A phenylalanine sits on a loop of this hydrogenase maturation protease from an Acidobacteriota bacterium. It belongs to a site where hydrophobic side chains, many on helices, lie among glutamates and a lysine. A helical minibinder of 92 residues was modelled against that site. All structures and binding effects described here came from calculation, with nothing measured.

Target sequence: MRVLIVGYGNPLRGDDGVGPEAARRLAAELQDPEIEILTEVQLKPELAELMSRVEIAIFIDARADGEPGEVRIEEVVPREPAEQTFTHQFAPPMLLMTARILYSRIPRTFLVSIAGQNFELSEGLSAVVKAALPEVLRTVQSLSQTRTSTD

Starting binder: NNGEEEEAKRILVMIILKFVFTTKEAIGSAIEDAKKGRGKPISDEILDELEEFIEKALEYHENRENASVDELKEFLKRVIKFHAKVMRIIEQ

Folding the sequences together gives this model.
């Protein structure tokens, strides 16, 4: 397995469901045994070991800031937790740090985020976020083909 | 390098604390769900195990210079396994 794709977020909170929905659509379109596609409500510490065994990791989630429907791509670097916070979400930088410190191997990692419009308790994506999904899918597919070091 | 080792210990302890308290929160939520008729109660054995992880994590936080990097890595792996066990129980 060469590529890990993780769509994460809460489908019951409006546009926070865009990550899981994007992952669902990618799973329907991609038939590649080298690509593992997961959906999560929130990221789990167990992912660190899996990340240490792939070449590329791609995380898909919603973003609360920016113009609704805007797609952003960031290459992720490992980061420690800055302080004890009451938020209990594991973010991709922390998982990447965990993978590095425990297993000494990390993939090239990308966060594809979509600015949401509505995060209220409701099912379904807003029209503007739903309209962004084709761009999200193309972006993730392009990133999954990224050449990594021949190290 | 003594500076690199101390930084690794600091980072390990911060990750350990985050994962232990995340597991504590998941257990707390499962207890509240069980009171509402959602899911099974959390066993006393799981609660005792959680307390041991919390106590050890706090000990490492206060006295990390007394632990090796390898010791902290092994403990973090145990915390991750405990989280996985807890999530499997909650999701039954």
């Amino acid at each position: 397995m060469r590529v890990l794709i993780v769509g994460y977020g809460n489908p019951l909170r409006g546009d926070d469901g865009v990550g899981p929905e994007a992952a669902r659509r990618l799973a329907a379109e991609l038939q590649d045994p080298e690509i593992e596609i997961l959906t999560e409500v929130q990221l789990k510490p167990e992912l660190a070991e899996l990340m240490s065994r792939v070449e590329i990791a791609i995380f898909i989630d919603a973003r609360a800031d920016g113009e609704p429907g805007e797609v952003r791509i960031e290459e992720v670097v490992p980061r420690e937790p800055a302080e004890q916070t009451f938020t209990h979400q594991f973010a991709p930088p922390m998982l990447l740090m965990t993978a590095r410190i425990l297993y000494s191997r990390i993939p090239r990692t990308f966060l594809v985020s979509i600015a949401g419009q509505n995060f209220e308790l409701s099912e379904g994506l807003s029209a503007v976020v739903k309209a962004a999904l084709p761009e999200v899918l193309r972006t993730v597919q392009s990133l999954s083909q990224t050449r990594t070091s021949t190290d | 390098n003594n500076g690199e080792e101390e930084e690794a210990k600091r980072i390990l302890v911060m990750i350990i604390l985050k994962f232990v308290f995340t597991t504590k929160e998941a257990i707390g939520s499962a207890i509240e769900d069980a009171k509402k008729g959602r899911g099974k109660p959390i066993s006393d054995e799981i609660l005792d195990e959680l307390e041991e992880f919390i106590e050890k994590a706090l000990e490492y936080h206060e006295n990390r210079e007394n632990a090796s990097v390898d010791e902290l890595k092994e403990f973090l792996k145990r915390v991750i396994k405990f989280h996985a066990k807890v999530m499997r129980i909650i999701e039954q």

The binder's first helix lay along the target's Pro81, Phe90, Met94 and Ile101, while its third met Lys44, Pro45, Glu46 and Leu102. Each mutant carried replacements in the binder and was compared with the current lead, initially the starting design.

The first mutant changed leucine 12 to alanine, isoleucine 15 to glutamate and glutamate 25 to leucine. It was predicted to impair binding severely. Ala12 only grazed the target's Ile101, and Leu25 lost the contact with its His88. Glu15 hydrogen-bonded to target Thr98 but left Met94, and a charge in such greasy surroundings was probably costly.

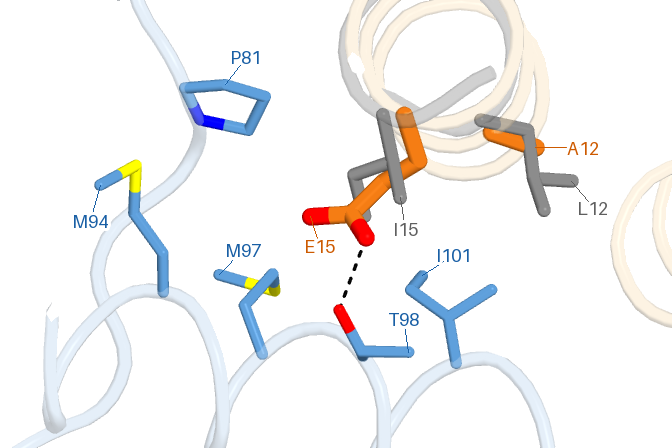
Isoleucine 15 to glutamate and leucine 12 to alanine near target Met94, Thr98 and Ile101, with old side chains gray, new ones orange and target residues blue. Only one of the repeated predictions is pictured each time, with dashes for its possible hydrogen bonds; the description keeps to bonds found in a majority of the models.

Changing arginine 10 to asparagine, methionine 14 to tyrosine and glutamate 91 to histidine was disfavored by the calculation. Tyr14 reached the target's Phe86 and Met94, but the other replacements removed salt bridges to its Glu80 and Lys44. The added packing apparently could not make up for them.

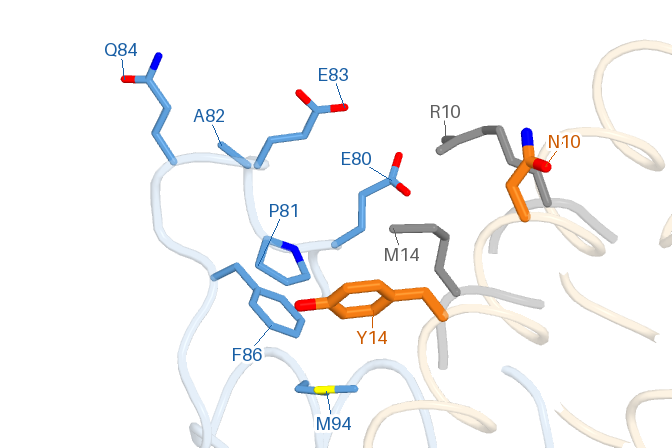
Methionine 14 to tyrosine and arginine 10 to asparagine, with target Glu80, Pro81, Phe86 and Met94.

Isoleucine 11 to lysine, with glutamate 25 to isoleucine, was predicted to destabilize the complex. Lys11 still touched the target's Glu80, Met97 and Ile101, but formed no salt bridge that might offset a charge beside hydrophobic residues. Ile25 gave up target His88 and only brushed Phe86.

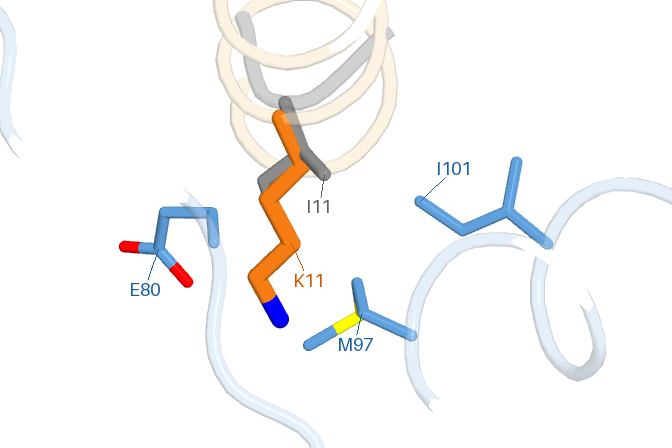
Isoleucine 11 to lysine beside target Glu80, Met97 and Ile101.

A mutant with alanine 84 to valine and glutamate 91 to lysine was less likely to bind, by the model. Val84 lacked the backbone hydrogen bond that alanine had made to target Glu46. Lys91 put a positive charge near the target's Lys44, plausibly turning attraction into repulsion.

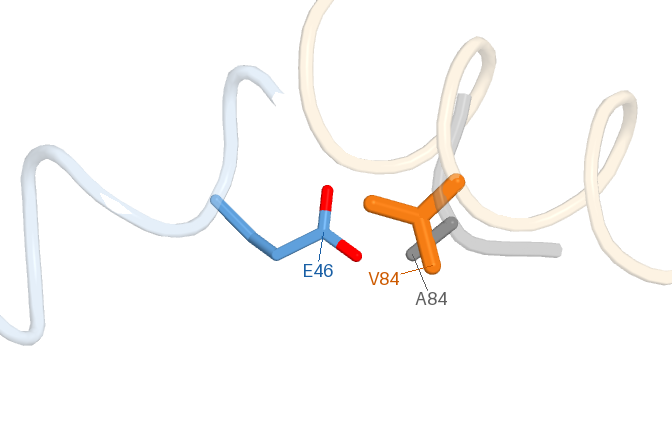
Alanine 84 to valine next to target Glu46.

Glutamate 7 to lysine, methionine 14 to tryptophan and glutamate 25 to aspartate left predicted binding about the same. Lys7 turned a like-charge pairing with target Glu80 into a salt bridge, and Trp14 traded the target's Glu83 for Met94. Asp25 lost target His88, so gains and losses may have cancelled. The starting design remained the current lead.

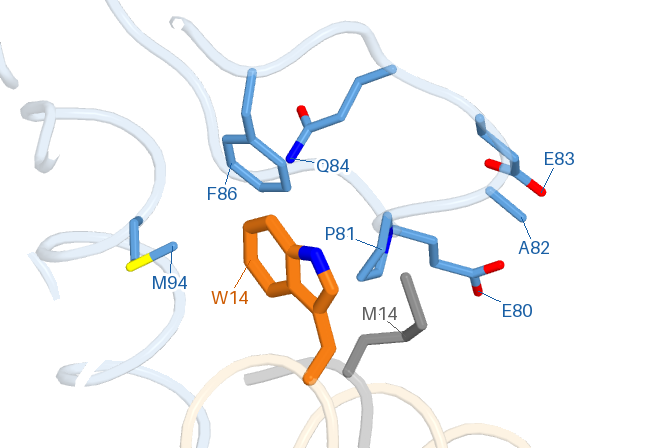
Methionine 14 to tryptophan among target Pro81, Glu83 and Met94.

Lysine 18 to alanine and histidine 83 to asparagine together were predicted to improve binding. Ala18 rested against the target's Pro81 and Met94, while Asn83 kept only its Pro45. Hydrogen bonds to target Thr87 and Glu46 disappeared, so the contacts offered no obvious explanation, though removing a charge from beside Phe90 and Met94 may have helped. This mutant became the current lead.

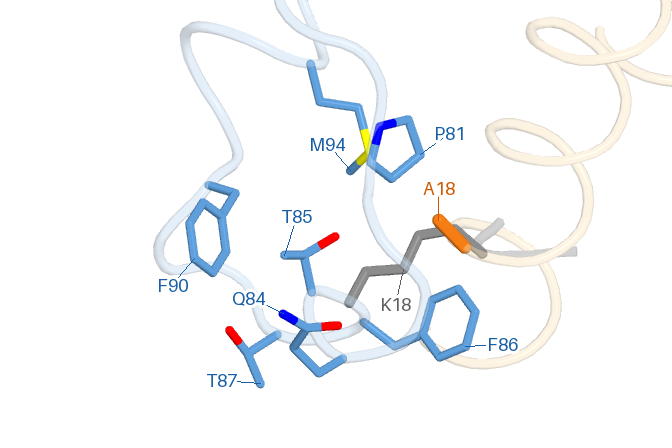
Lysine 18 to alanine, with target Pro81, Thr87, Phe90 and Met94.

With phenylalanine 19 to asparagine and lysine 73 to leucine, the next mutant was far inferior by the score. The ring had covered the target's Pro45, Met94 and Thr98, whereas the small, polar Asn19 reached Pro45 and Phe90. Leu73 lost both a hydrogen bond to the backbone of target Ile101 and contact with Leu102. Either replacement could have been responsible.

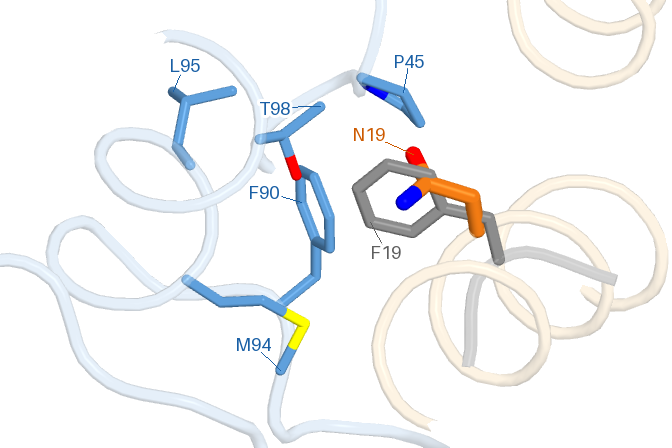
Phenylalanine 19 to asparagine among target Pro45, Phe90, Met94 and Thr98.

The calculation favored threonine 22 to glycine combined with alanine 84 to glycine. Before and after, position 22 only skimmed the target's Phe86, now joined by Phe90, and position 84 scarcely met its Glu46. Such faint contacts did not explain the gain, although less bulk may have eased the fit. Both glycines were carried forward.

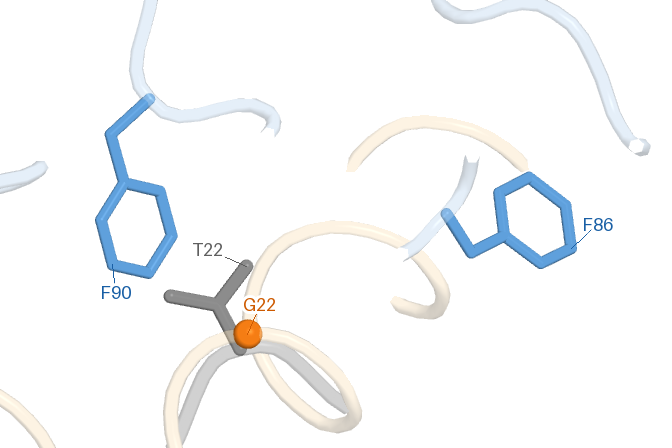
Threonine 22 to glycine near target Phe86 and Phe90.

Leucine 12 to tyrosine, lysine 73 to tryptophan and leucine 76 to isoleucine made binding much less likely, by the model. The original residues had met the target's Ile101 and Leu102. The mutant could not be placed on the target with confidence, so crowding by the large rings was only a guess.

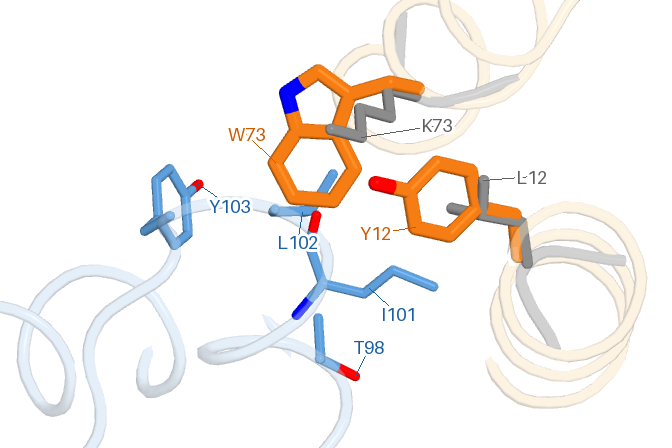
Lysine 73 to tryptophan and leucine 12 to tyrosine, laid onto the earlier design's pose near target Ile101 and Leu102.

Alanine 18 to leucine, phenylalanine 19 to methionine and arginine 88 to methionine were predicted to destabilize the complex greatly. Leu18 added bulk without finding new partners. Met19 held the target's Pro45 and Phe90 but lost Met94 and Thr98, and Met88 dropped a faint contact with its Glu46. A poorer fit around positions 18 and 19 was one possible cause.

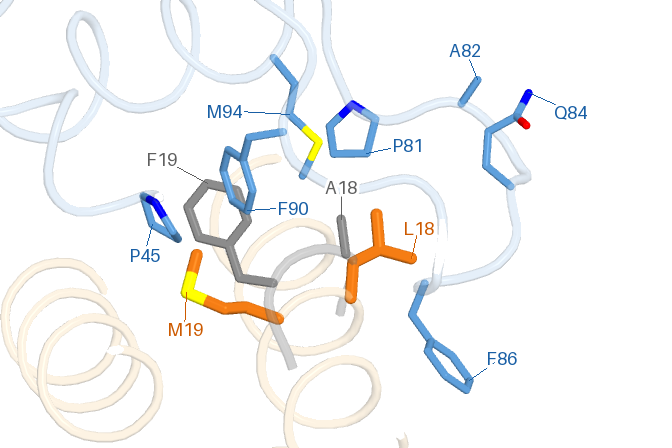
Phenylalanine 19 to methionine and alanine 18 to leucine, with target Pro45, Pro81, Phe90 and Met94.

Next came lysine 73 to arginine, leucine 76 to methionine and arginine 88 to alanine, which the calculation strongly disfavored. Arg73 preserved the hydrogen bond to target Ile101, and both it and Met76 still lay against Leu102. Only the light touch of position 88 on target Glu46 vanished. The contacts left so large a drop unexplained, though Arg88's charge may have mattered.

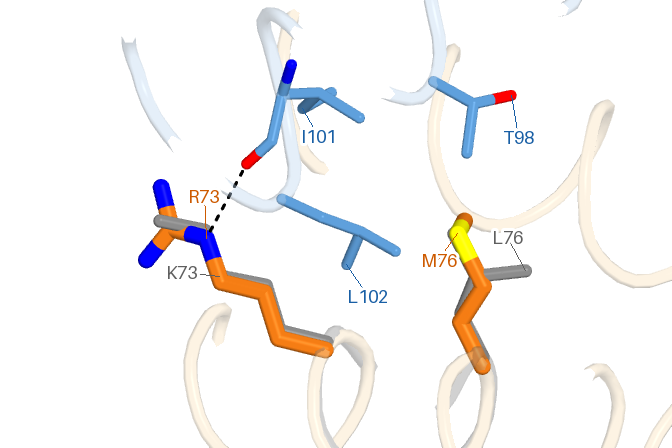
Lysine 73 to arginine and leucine 76 to methionine beside target Ile101 and Leu102.

Serine 29 to glutamate and leucine 50 to asparagine made little difference to the score. Neither position had been in steady contact with the target, and afterward Glu29 merely brushed its His88. The current lead was kept.

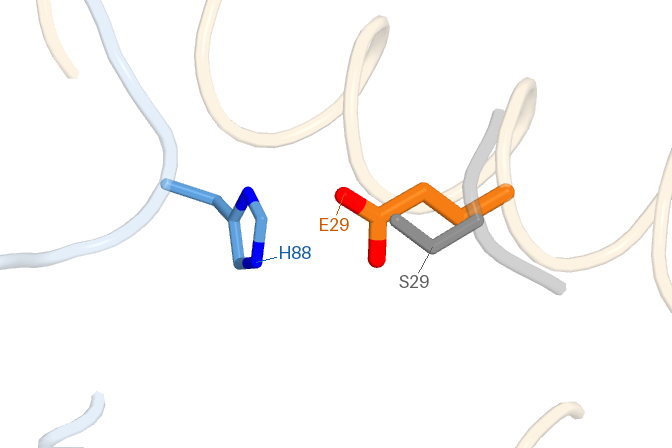
Serine 29 to glutamate near target His88.

Isoleucine 11 to leucine, paired with phenylalanine 19 to leucine, was predicted to leave binding essentially unchanged. Leu11 kept the target's Met97 and exchanged Ile101 for Glu80. Leu19 retained its Pro45, Phe90 and Met94, losing Thr98, which suggested that an aromatic ring was not essential. The binder's Lys73 also lost its hydrogen bond to target Ile101. Neither replacement was adopted.

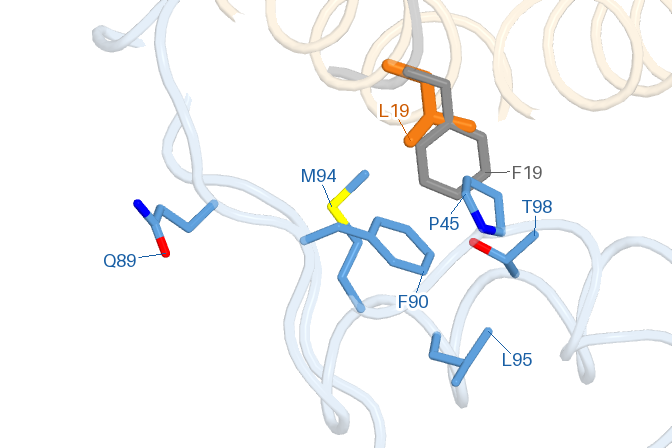
Phenylalanine 19 to leucine among target Pro45, Phe90, Met94 and Thr98.

A mutant combining isoleucine 15 to leucine, glutamate 25 to glycine and alanine 26 to leucine was superior by the score. Leu15 kept the target's Pro81 but left Met97, and Gly25 gave up its Thr87 and His88, including a hydrogen bond. Leu26 reached target Phe90, which alanine had not. That hydrophobic contact may have helped, though it was never tested alone. This mutant took over as the current lead.

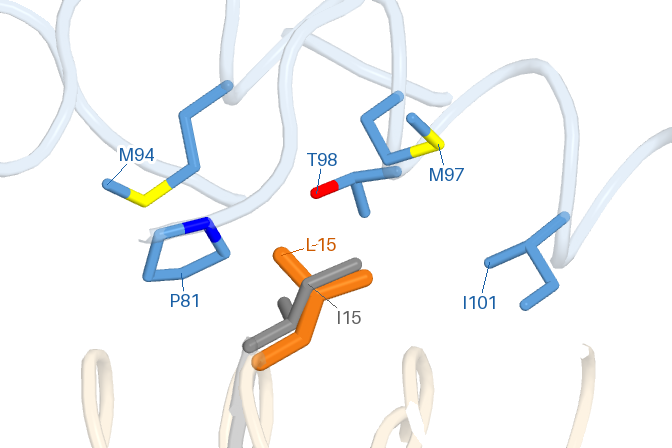
Isoleucine 15 to leucine, with target Pro81, Met94 and Met97.

The calculation was indifferent to leucine 12 to methionine with asparagine 83 to methionine. Met12 still lay against the target's Ile101 and Met83 against its Pro45. Elsewhere, the binder's Leu15 gained target Ile101 while Leu26 lost Phe90, perhaps an even trade. The current lead stood.

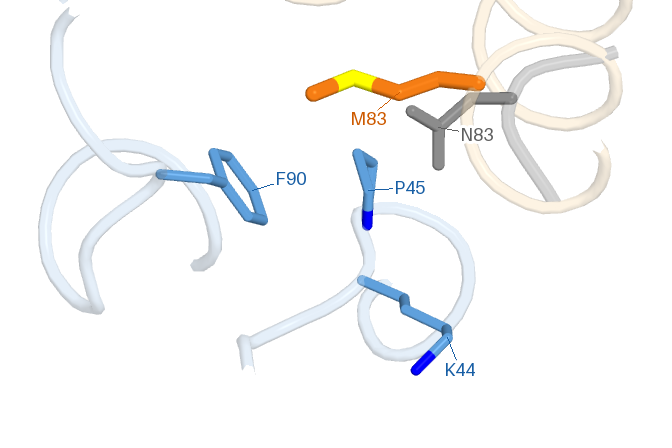
Asparagine 83 to methionine near target Lys44, Pro45 and Phe90.

Alanine 8 to glutamine and isoleucine 11 to valine had no clear effect on predicted stability. Position 8 still hardly reached the target's Ile101. Val11 kept its Met97 and Ile101 and added Glu80, so a smaller hydrophobic residue seemed adequate. These replacements were not carried forward.

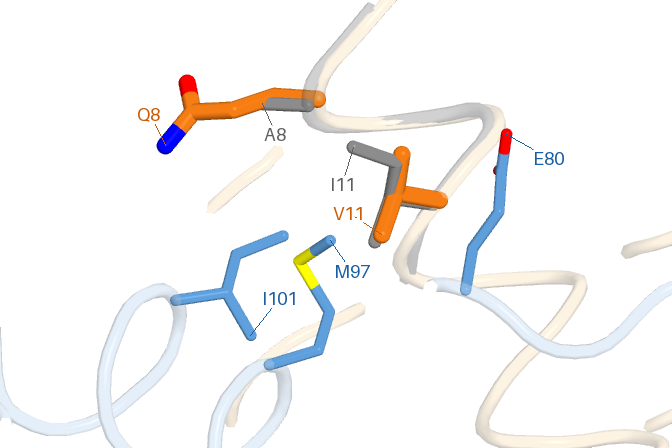
Isoleucine 11 to valine and alanine 8 to glutamine beside target Glu80, Met97 and Ile101.

The best design overall therefore carried Leu15, Ala18, Gly22, Gly25, Leu26, Asn83 and Gly84. It was far superior to the start by the score, and its interface was predicted with confidence.

Final binder: NNGEEEEAKRILVMLILAFVFGTKGLIGSAIEDAKKGRGKPISDEILDELEEFIEKALEYHENRENASVDELKEFLKRVIKFNGKVMRIIEQ

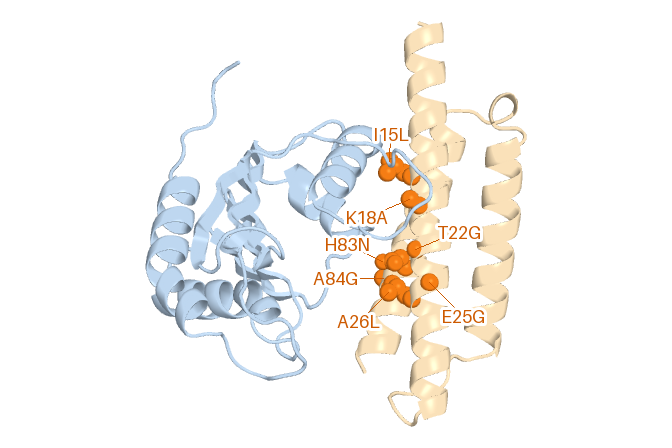
The final complex, with the target pale blue, the binder pale orange and side chains that differ from the start as orange spheres.

For this target, the predictions favored a hydrophobic face on the binder's first helix, with the caveat that every replacement was tested in company. That meant isoleucine, leucine or valine at position 11 against target Met97, leucine or methionine at 12 against Ile101, and leucine at 15 against Pro81. Phenylalanine or leucine suited position 19 against target Pro45 and Phe90, with leucine at 26 also meeting Phe90. Small residues were preferred at binder positions 18, 22, 25 and 84.

On the third helix, the predictions favored keeping Lys73 and Leu76 against target Leu102, while Lys77 and Ile80 made contacts but went untested. They also favored complementary charges, with the binder's Arg10, Arg88 and Glu91 forming salt bridges to the target's Glu80, Glu46 and Lys44, respectively. The changes to avoid, judging by the disfavored mutants, were charges at binder positions 11 and 15, alanine or tyrosine at 12, asparagine or methionine at 19, and removal of those charged partners.